The target is the probable chemoreceptor glutamine deamidase CheD from Thermodesulfobium, possibly a single domain of it. Enzymes of this family modify the receptors that bacteria use to sense chemicals. The binder is a nanobody, and both chains are numbered sequentially from their first residue.

Target sequence: MAEYFCGMGEWAVGQAGDILCARGLGSCIGLVLIDNKKRMAAMAHVMLPSSNGKTDMPTKYADTAVNFLLEQLRKNGSSMDISSKMAGGAKMFNVSESSLLDIGRRNAEALENSLKEAGITLVSKDVGGSFARTVTFDVMKRKFLVKTIGRGEVEI

Starting binder sequence: QVQLVESGGGLVQAGGSLRLSCAASGSTFSMSAVGWYRQAPGKQRDFLAVIYSDDDTEYADSVKGRFTISRDNAKNTAYLQMNSLKVEDTAVYYCAAVLEEDLDRLYWGQGTQVTVSS

Predicted starting complex, target first:
């Protein structure tokens, strides 16, 4: 059993017995792609909505992360019957008036668009708000837990 | 140590123009978003405009068509071009930015005074 930590812009693939984790998700999003037939999943810690043509860190950006994770699942023998879950995208600072400097909202919207374009169902999400999150995905149990300091864990 | 420094404020007659600058110093990291705000005496701080790293922009209705936000990534600087200024635009103008090294920290400048006389 291994525990894989996805730092900012990083990713990991897990098999049965593995735990995938992304900590400190303020405006960033922890995205997990889940193989529906095999005990296999891939996670990314997505930071920004658009790559602007950059190619060096595909999972840093919402518009390139989904396809990159799909390729990694394929390379690891996935059935390619994939669903997804995500959490994060908070607005960690208070500015007057709605939505502005809201990188978290833009990350969530961009990821949802990328998932739709890839034909991947987003089964559950816990996005927005003003609190940082930690996510874990237990690959064997297929449990996606979202933890906020002081609130315990919620399965989504 | 990151600091945002506004410049370009001053006294201008109604109908005139000013260009404000916001420069980030003390960091080599790009601004992932930069916004401009203003605060008149006794009022809440109001949003004016924002520009993101992909050059997408948003404006408050009160300044749309008169103010233009832009950025120069090589200089790590953002600008607010203010045209057709009105007396009610008199305020302290602040820039705020998010840097790529810490997307959850908001940096504020100290502000620059803009005074529009009739």
């Amino acid at each position: 059993m291994a525990e894989y930590f996805c730092g900012m812009g990083e990713w990991a693939v897990g098999q049965a017995g593995d735990i995938l984790c992304a900590r400190g998700l303020g405006s960033c999003i922890g995205l997990v792609l889940i193989d529906n037939k095999k005990r296999m999943a891939a996670m990314a810690h997505v930071m920004l909505p658009s790559s602007n043509g950059k190619t060096d860190m595909p999972t840093k950006y919402a518009d390139t992360a989904v396809n990159f994770l799909l390729e990694q699942l394929r390379k690891n023998g996935s059935s390619m019957d994939i669903s997804s879950k995500m959490a994060g995208g908070a607005k960690m600072f208070n500015v007057s008036e709605s939505s502005l400097l809201d990188i978290g909202r833009r990350n969530a919207e961009a990821l949802e668009n990328s998932l739709k374009e890839a034909g991947i169902t987003l089964v559950s999400k816990d996005v927005g708000g003003s609190f940082a999150r930690t996510v874990t995905f237990d690959v064997m149990k297929r449990k996606f837990l979202v933890k906020t300091i002081g609130r315990g864990e919620v399965e989504i | 140590q990151v600091q945002l420094v506004e410049s370009g404020g001053g006294l201008v007659q109604a109908g005139g123009s000013l260009r404000l600058s916001c420069a980030a110093s003390g960091s080599t990291f790009s601004m992932s978003a930069v916004g401009w705000y203003r605060q008149a005496p006794g009022k809440q701080r109001d949003f004016l405009a924002v520009i993101y790293s992909d050059d997408d922009t948003e404006y408050a209705d009160s300044v749309k068509g008169r103010f233009t936000i832009s950025r120069d990534n090589a200089k790590n600087t953002a600008y607010l071009q203010m045209n057709s200024l009105k007396v009610e635009d008199t305020a302290v103008y602040y820039c705020a930015a998010v840097l790529e090294e810490d997307l959850d920290r908001l940096y504020w400048g100290q502000g620059t005074q803009v005074t529009v006389s009739s």

The site combines a helix with several loops. The helix presents S99, L100, L101, I103, R105 and R106: a greasy surface with positive charge beside it. Around it lie F93 and V95, the loop residues M47 and L48, the lysines K54 and K60, and a small polar stretch at G26 and S27. In the starting binder, V98, L103 and L106 of CDR3 cover hydrophobic parts of this surface, E100 pairs with K60, and D104 hydrogen-bonds to S27. From CDR2, V50 rests against L101, Y52 against R106, D54 and D56 form salt bridges with R106, and E58 forms one with R105.

Every structure here is a computed model, and every statement about binding is a prediction drawn from such models, not a laboratory measurement. Each design is compared with the reference, the design that currently leads; the starting binder is the first reference.

## Design 1: positions 52, 100 and 106

The edits are Y to F at position 52, E to L at position 100 and L to R at position 106. With all three introduced, the predicted affinity of the binder for the target falls sharply, and the reference stays. In the reference, Y52 lies against the target's R106, E100 contacts L48 and pairs with K60, and L106 sits on F93. The model settles on no reliable placement for the edited binder, so its new contacts cannot be read. One likely factor is charge: L100 cannot pair with K60, and R106 of the binder brings a positive charge to a hydrophobic contact. The three effects cannot be separated.

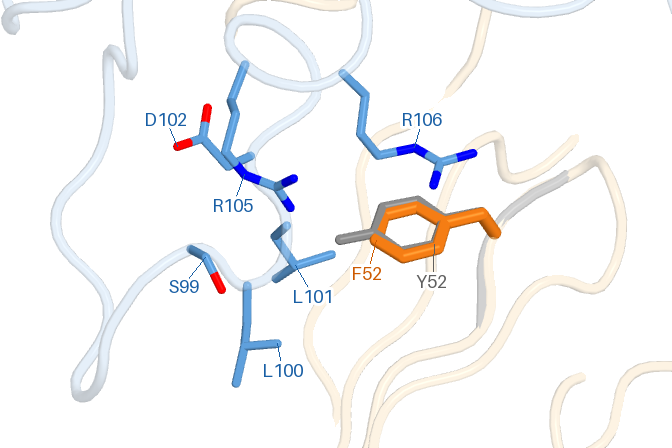
Y to F at position 52, laid onto the earlier design's pose, near S99, L100, L101, R105 and R106 of the target (old side chain gray, new one orange, target residues blue). These views use one predicted model apiece and draw its polar contacts as dashes; the discussion ignores those that don't recur across predictions.

## Design 2: position 32

The edit is S to Y at position 32, in CDR1. With it, the binder may well bind the target less avidly, by a plain margin, and the reference stays. S32 makes only slight contact with the target's L48 and I103. No dependable pose emerges for Y32, so the contacts don't show what goes wrong. Size is a plausible cause, since tyrosine is far bulkier than serine.

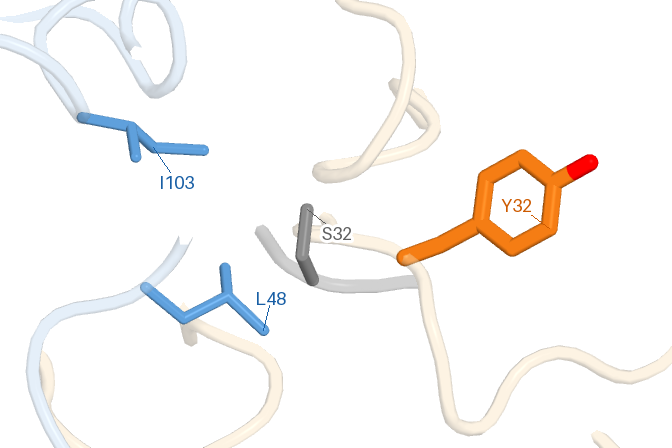
S to Y at position 32, with L48 and I103 of the target.

## Design 3: position 58

The edit is E to Q at position 58, in CDR2. It is predicted to leave affinity for the target about as it is, and the reference stays. E58 lies against L100 and forms a salt bridge with R105; Q58 keeps only a light touch on L100. V50 also loses its contact with L101. Glutamine is close to glutamate in size but carries no charge, so the salt bridge with R105 appears to contribute little to the predicted binding.

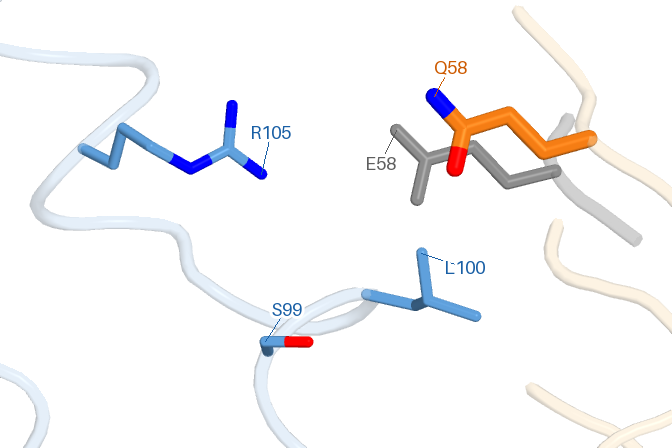
E to Q at position 58, with S99, L100 and R105 of the target.

## Design 4: position 35

The edit is G to K at position 35, at the end of CDR1. The variant will presumably show much weaker binding than the reference, which therefore stays. G35 has no side chain and only grazes the target's L101. The model finds no trustworthy placement for K35. Lysine brings both length and a positive charge to a spot beside hydrophobic residues, and either could account for the loss.

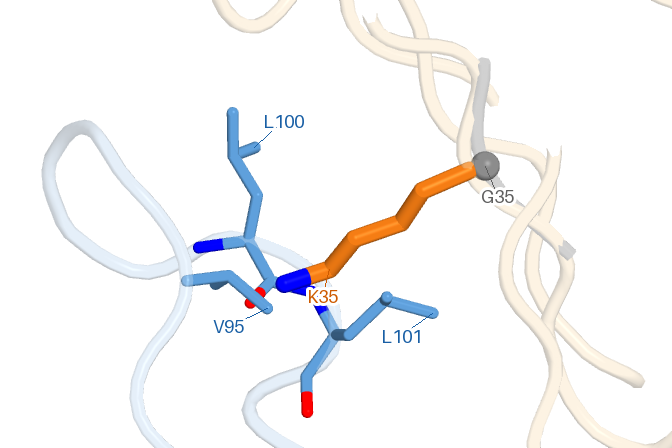
G to K at position 35, laid onto the earlier design's pose, near V95, L100 and L101 of the target.

## Design 5: position 104

The edit is D to F at position 104, in CDR3. Affinity is predicted to decrease plainly relative to the reference, which stays. D104 touches G26 and M92, and its side chain hydrogen-bonds to both the backbone and the side chain of S27. The model gives no reliable pose for F104. Phenylalanine cannot form hydrogen bonds through its side chain, so losing the link to S27 is a likely part of the cost.

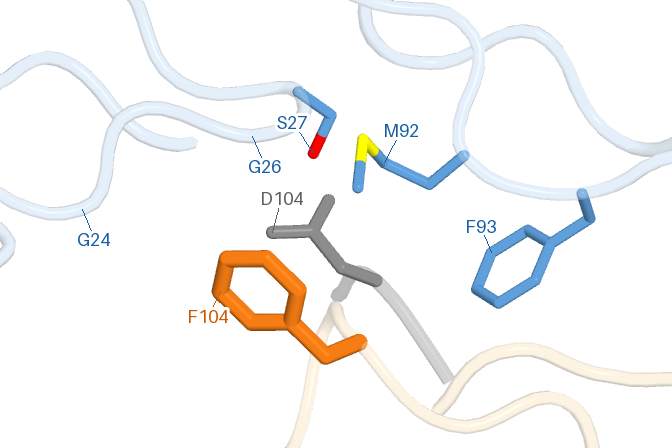
D to F at position 104, with G24, G26, S27, M92 and F93 of the target.

## Design 6: positions 50, 100 and 103

The edits are V to I at position 50, E to D at position 100 and L to P at position 103. Together they yield a binder that, compared to the reference, is predicted to grip the target more firmly, by a plain margin. This design becomes the reference, and all three edits are carried forward.

I50 keeps the contact with L101. D100 still touches L48, but its salt bridge moves from K60 to K54, while its backbone hydrogen-bonds to K60. P103 stays on M47 and gives up L48. Elsewhere, S53 gains a hydrogen bond to N52 and V98 reaches L101, while Y37 loses L101. Position 100 keeps its negative charge beside the lysines, which fits the result, but the gain belongs to the set and cannot be assigned to any one edit.

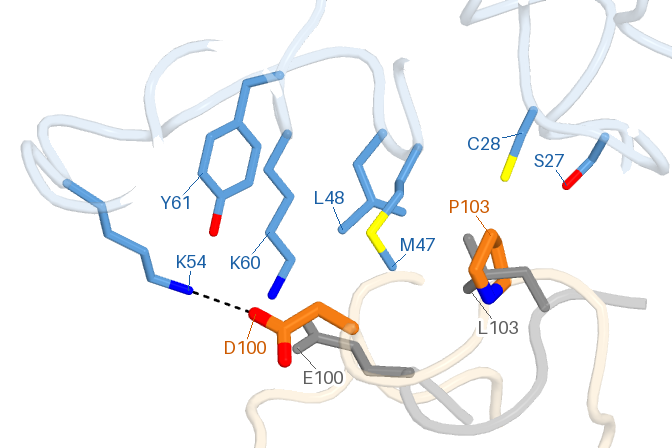
L to P at position 103 and E to D at position 100, with S27, C28, M47, L48, K54, K60 and Y61 of the target.

## Design 7: position 52

The edit is Y to D at position 52, in CDR2. With it introduced, the predicted affinity of the binder for the target rises plainly, and the design becomes the reference. In the previous reference, Y52 hydrogen-bonds to the backbone of L100 and lies against R106. D52 instead forms a salt bridge with R106, a natural match of opposite charges.

The neighbors rearrange. D54 and D56 give up their salt bridges with R106, and D54 hydrogen-bonds to S50 instead. E58 gains hydrogen bonds to the side chain and backbone of S99, while F47 loses L100. The gain may therefore reflect the wider rearrangement as well as the new ion pair.

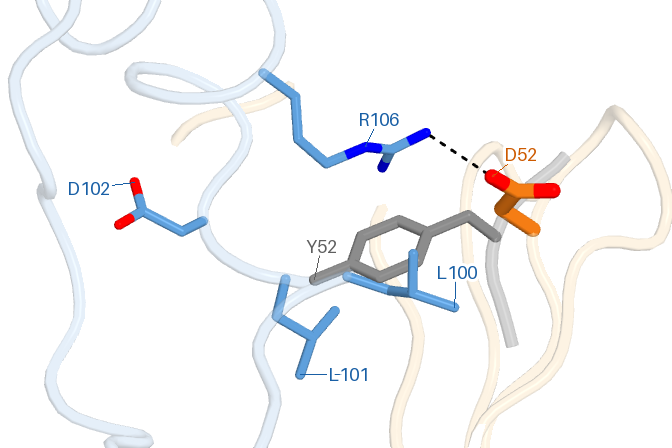
Y to D at position 52, with L100, L101, D102 and R106 of the target.

## Design 8: positions 53, 100 and 106

The edits are S to G at position 53, D to F at position 100 and L to M at position 106. With all three, the binder may well bind the target far less avidly, and the reference stays. In the reference, the backbone of S53 hydrogen-bonds to N52, D100 touches L48 and pairs with K54, and L106 rests on F93, V95 and L101. No dependable pose is found for the edited binder. The loss of negative charge at position 100 is a reasonable suspect, but this design alone cannot separate the three edits.

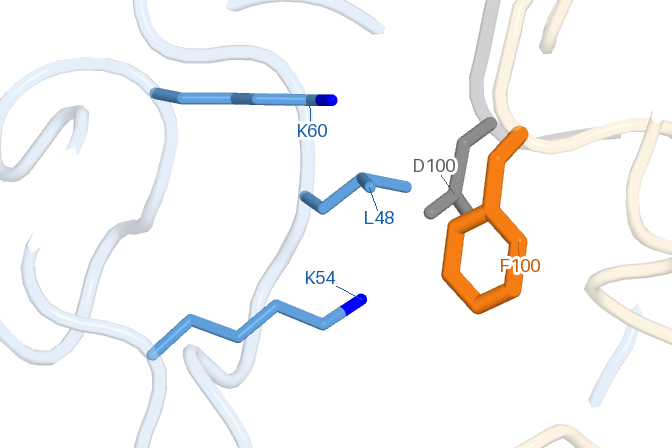
D to F at position 100, with L48, K54 and K60 of the target.

## Design 9: position 100

The edit is D to F at position 100, now on its own. It is predicted to weaken affinity for the target greatly, and the reference stays. F100 keeps the contact with L48 but loses the salt bridge with K54. The hydrophobic contact survives and the predicted binding still drops, so the inference is that the acid's charge matters here. This single edit is enough for a large predicted loss, which makes it a probable contributor to the previous design's result too.

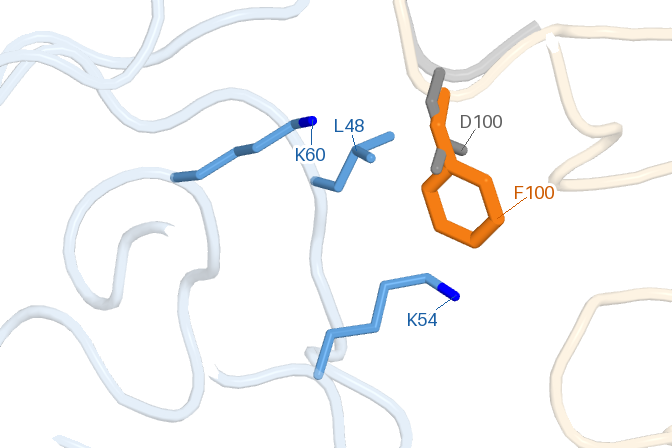
D to F at position 100 as a single edit, with L48, K54 and K60 of the target.

## Design 10: position 56

The edit is D to S at position 56, in CDR2. The variant will presumably show binding on par with the reference, which stays. D56 only grazes L100, having already lost its salt bridge with R106 when D52 arrived, and S56 does the same. Elsewhere, W108 gains V95 and D54 loses its hydrogen bond to S50. With so little contact at position 56, a small change in predicted binding is unsurprising.

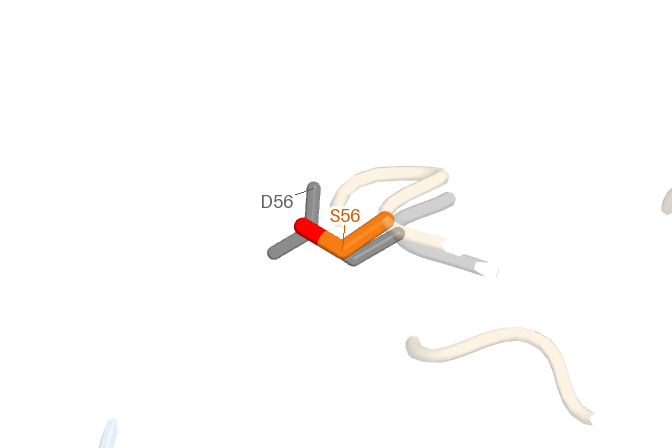
D to S at position 56, where no target residue is close enough to be drawn.

## Design 11: position 52

The edit is D to N at position 52. Affinity is predicted to decrease plainly relative to the reference, which stays. D52 holds R106 through a salt bridge; N52 of the binder makes only slight contact with L100 and R106, although D56 moves onto L100. Asparagine is nearly the same size as aspartate but uncharged, so the result points to the negative charge as the useful feature.

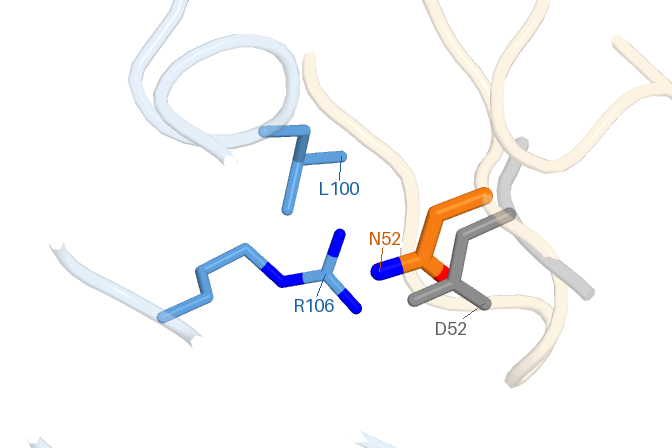
D to N at position 52, with L100 and R106 of the target.

## Design 12: positions 52, 54 and 104

The edits are D to Q at position 52, D to I at position 54 and D to F at position 104. Together they yield a binder that, compared to the reference, is predicted to grip the target far less firmly, and the reference stays.

The whole binding pose shifts. Q52 lies against P49 and R106, and its backbone hydrogen-bonds to the target's N52, but the salt bridge is gone. I54 has no lasting contact in place of D54's hydrogen bond to S50. F104 rests on M8 and loses the hydrogen bonds to S27. Three acids give way to uncharged side chains, which plausibly costs polar pairing, though the share of each edit is unknown.

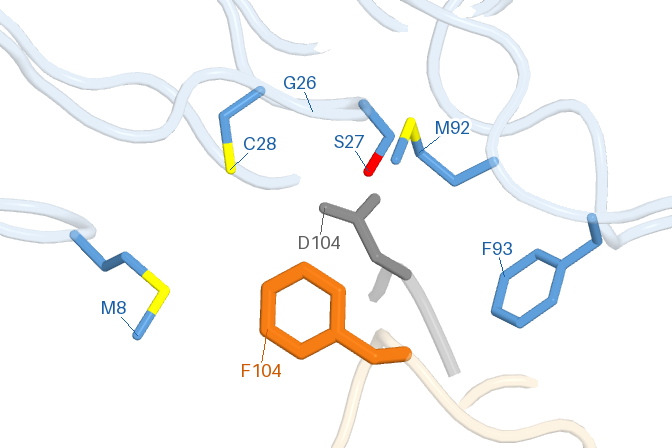
D to F at position 104, with M8, G26, S27, C28, M92 and F93 of the target.

## Design 13: position 32

The edit is S to A at position 32. With it introduced, the predicted affinity of the binder for the target rises by a large margin, and the design becomes the reference. S32 only brushes L48, whereas A32 sits firmly against it. Elsewhere, the backbone of D100 gains a hydrogen bond to K60 as D100 leaves L48, P103 reaches C28, and W108 reaches V95. A small nonpolar side chain suits a leucine neighbor better than a polar one, and the poor prediction for Y32 fits a limit on size. Even so, the contact gained is modest beside the size of the predicted gain.

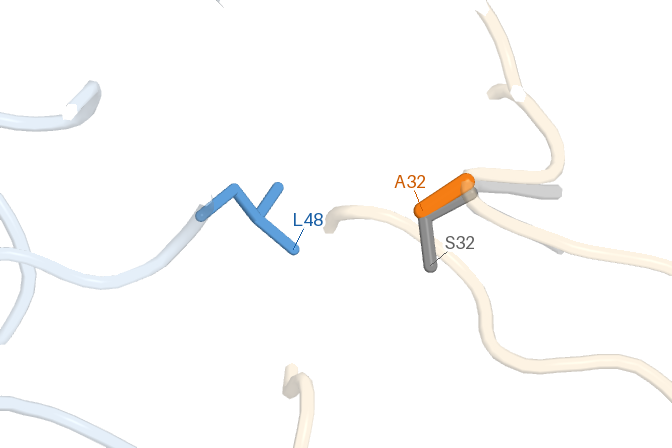
S to A at position 32, with L48 of the target.

## Design 14: position 33

The edit is A to L at position 33, in CDR1. With it, the binder may well bind the target more avidly, by a plain margin, and the design becomes the reference. A33 only skims L100 and L101; L33 lies against both and also I103. V98 and P103 gain contact with I103 as well, and P103 regains L48. A larger hydrophobic side chain covers more of this greasy helix, a likely source of the improvement.

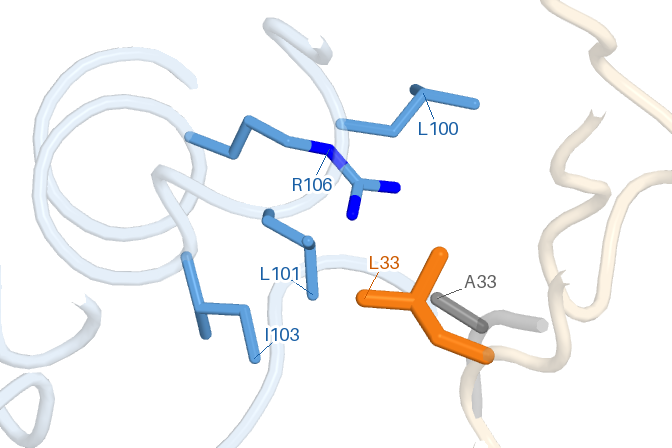
A to L at position 33, with L100, L101, I103 and R106 of the target.

## Design 15: position 54

The edit is D to S at position 54. It is predicted to leave affinity for the target about as it is, and the reference stays. D54 hydrogen-bonds to S50; S54 does so too and adds N52 of the target. S53 also gains a hydrogen bond to N52 and D100 a salt bridge with K54, while P103 loses L48. Serine can still hydrogen-bond, so a negative charge seems unnecessary at this position.

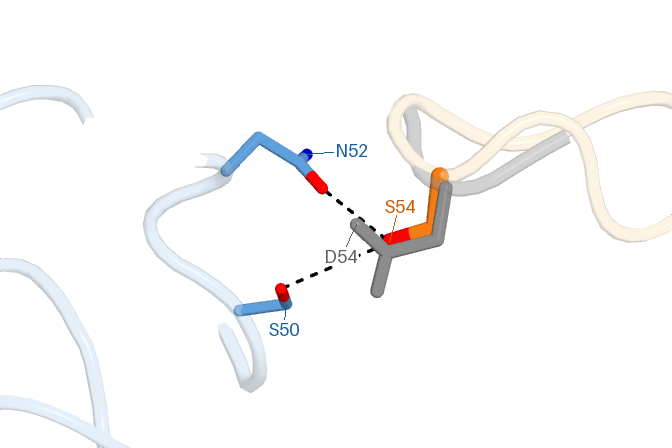
D to S at position 54, with S50 and N52 of the target.

## Design 16: position 98

The edit is V to D at position 98, in CDR3. The variant will presumably show far weaker binding than the reference, which stays. V98 sits against F93 and I103, both hydrophobic. The model reaches no reliable pose for D98. Placing a charged side chain among greasy neighbors is the probable cause.

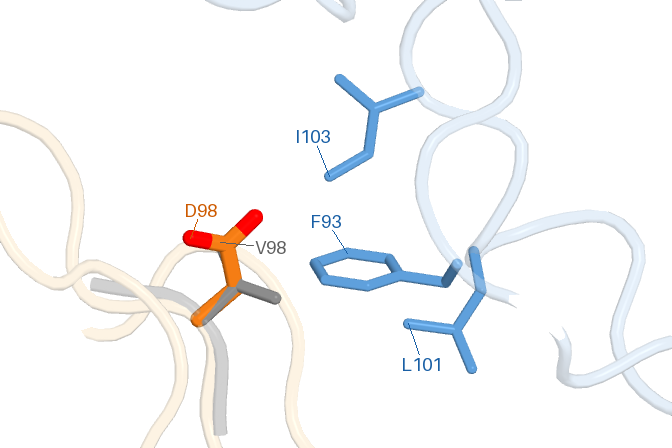
V to D at position 98, laid onto the earlier design's pose, near F93, L101 and I103 of the target.

## The leading design and its lessons

The overall leader is the design that adds L33. It carries A32, L33, I50, D52, D100 and P103, and is predicted to bind far more strongly than the starting binder.

Final binder sequence: QVQLVESGGGLVQAGGSLRLSCAASGSTFSMALVGWYRQAPGKQRDFLAIIDSDDDTEYADSVKGRFTISRDNAKNTAYLQMNSLKVEDTAVYYCAAVLDEDPDRLYWGQGTQVTVSS

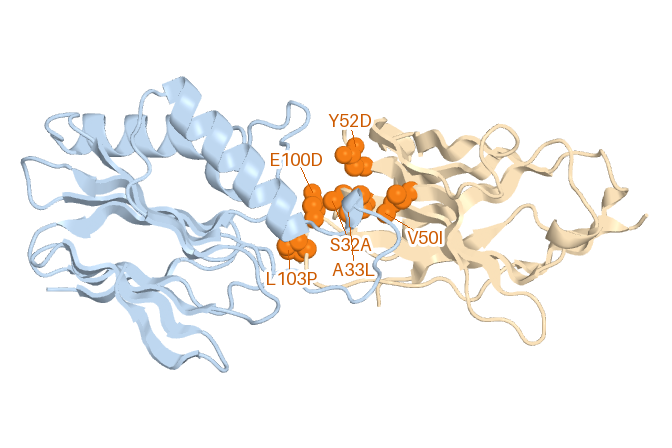
The whole final complex, with the target pale blue, the binder pale orange and the side chains that differ from the start as orange spheres.

The predictions favor a binder that covers the greasy helix and answers the positive charges beside it. Position 33 does well with a large hydrophobic side chain against L100, L101 and I103, and position 98 needs to stay hydrophobic between F93 and I103. Position 32 wants something small and nonpolar against L48; tyrosine is disfavored there, as is lysine at position 35.

Acids matter where they meet a basic partner. At position 52, aspartate facing R106 is favored over both tyrosine and asparagine. At position 100, an acid near K54 and K60 is favored, and phenylalanine is costly even alone. D104 is best kept for its hydrogen bonds to S27. Charge is less critical elsewhere in CDR2: E58 tolerates glutamine, and D54 and D56 tolerate serine, with little predicted change.

Some lessons remain open. I50 and P103 arrived together with D100, so their separate value is unknown. L106 contacts F93, but its replacements were tried only alongside other edits. What to avoid is clearer: charge within the hydrophobic patch, bulk at position 32, and the loss of the acids facing R106 and the lysines.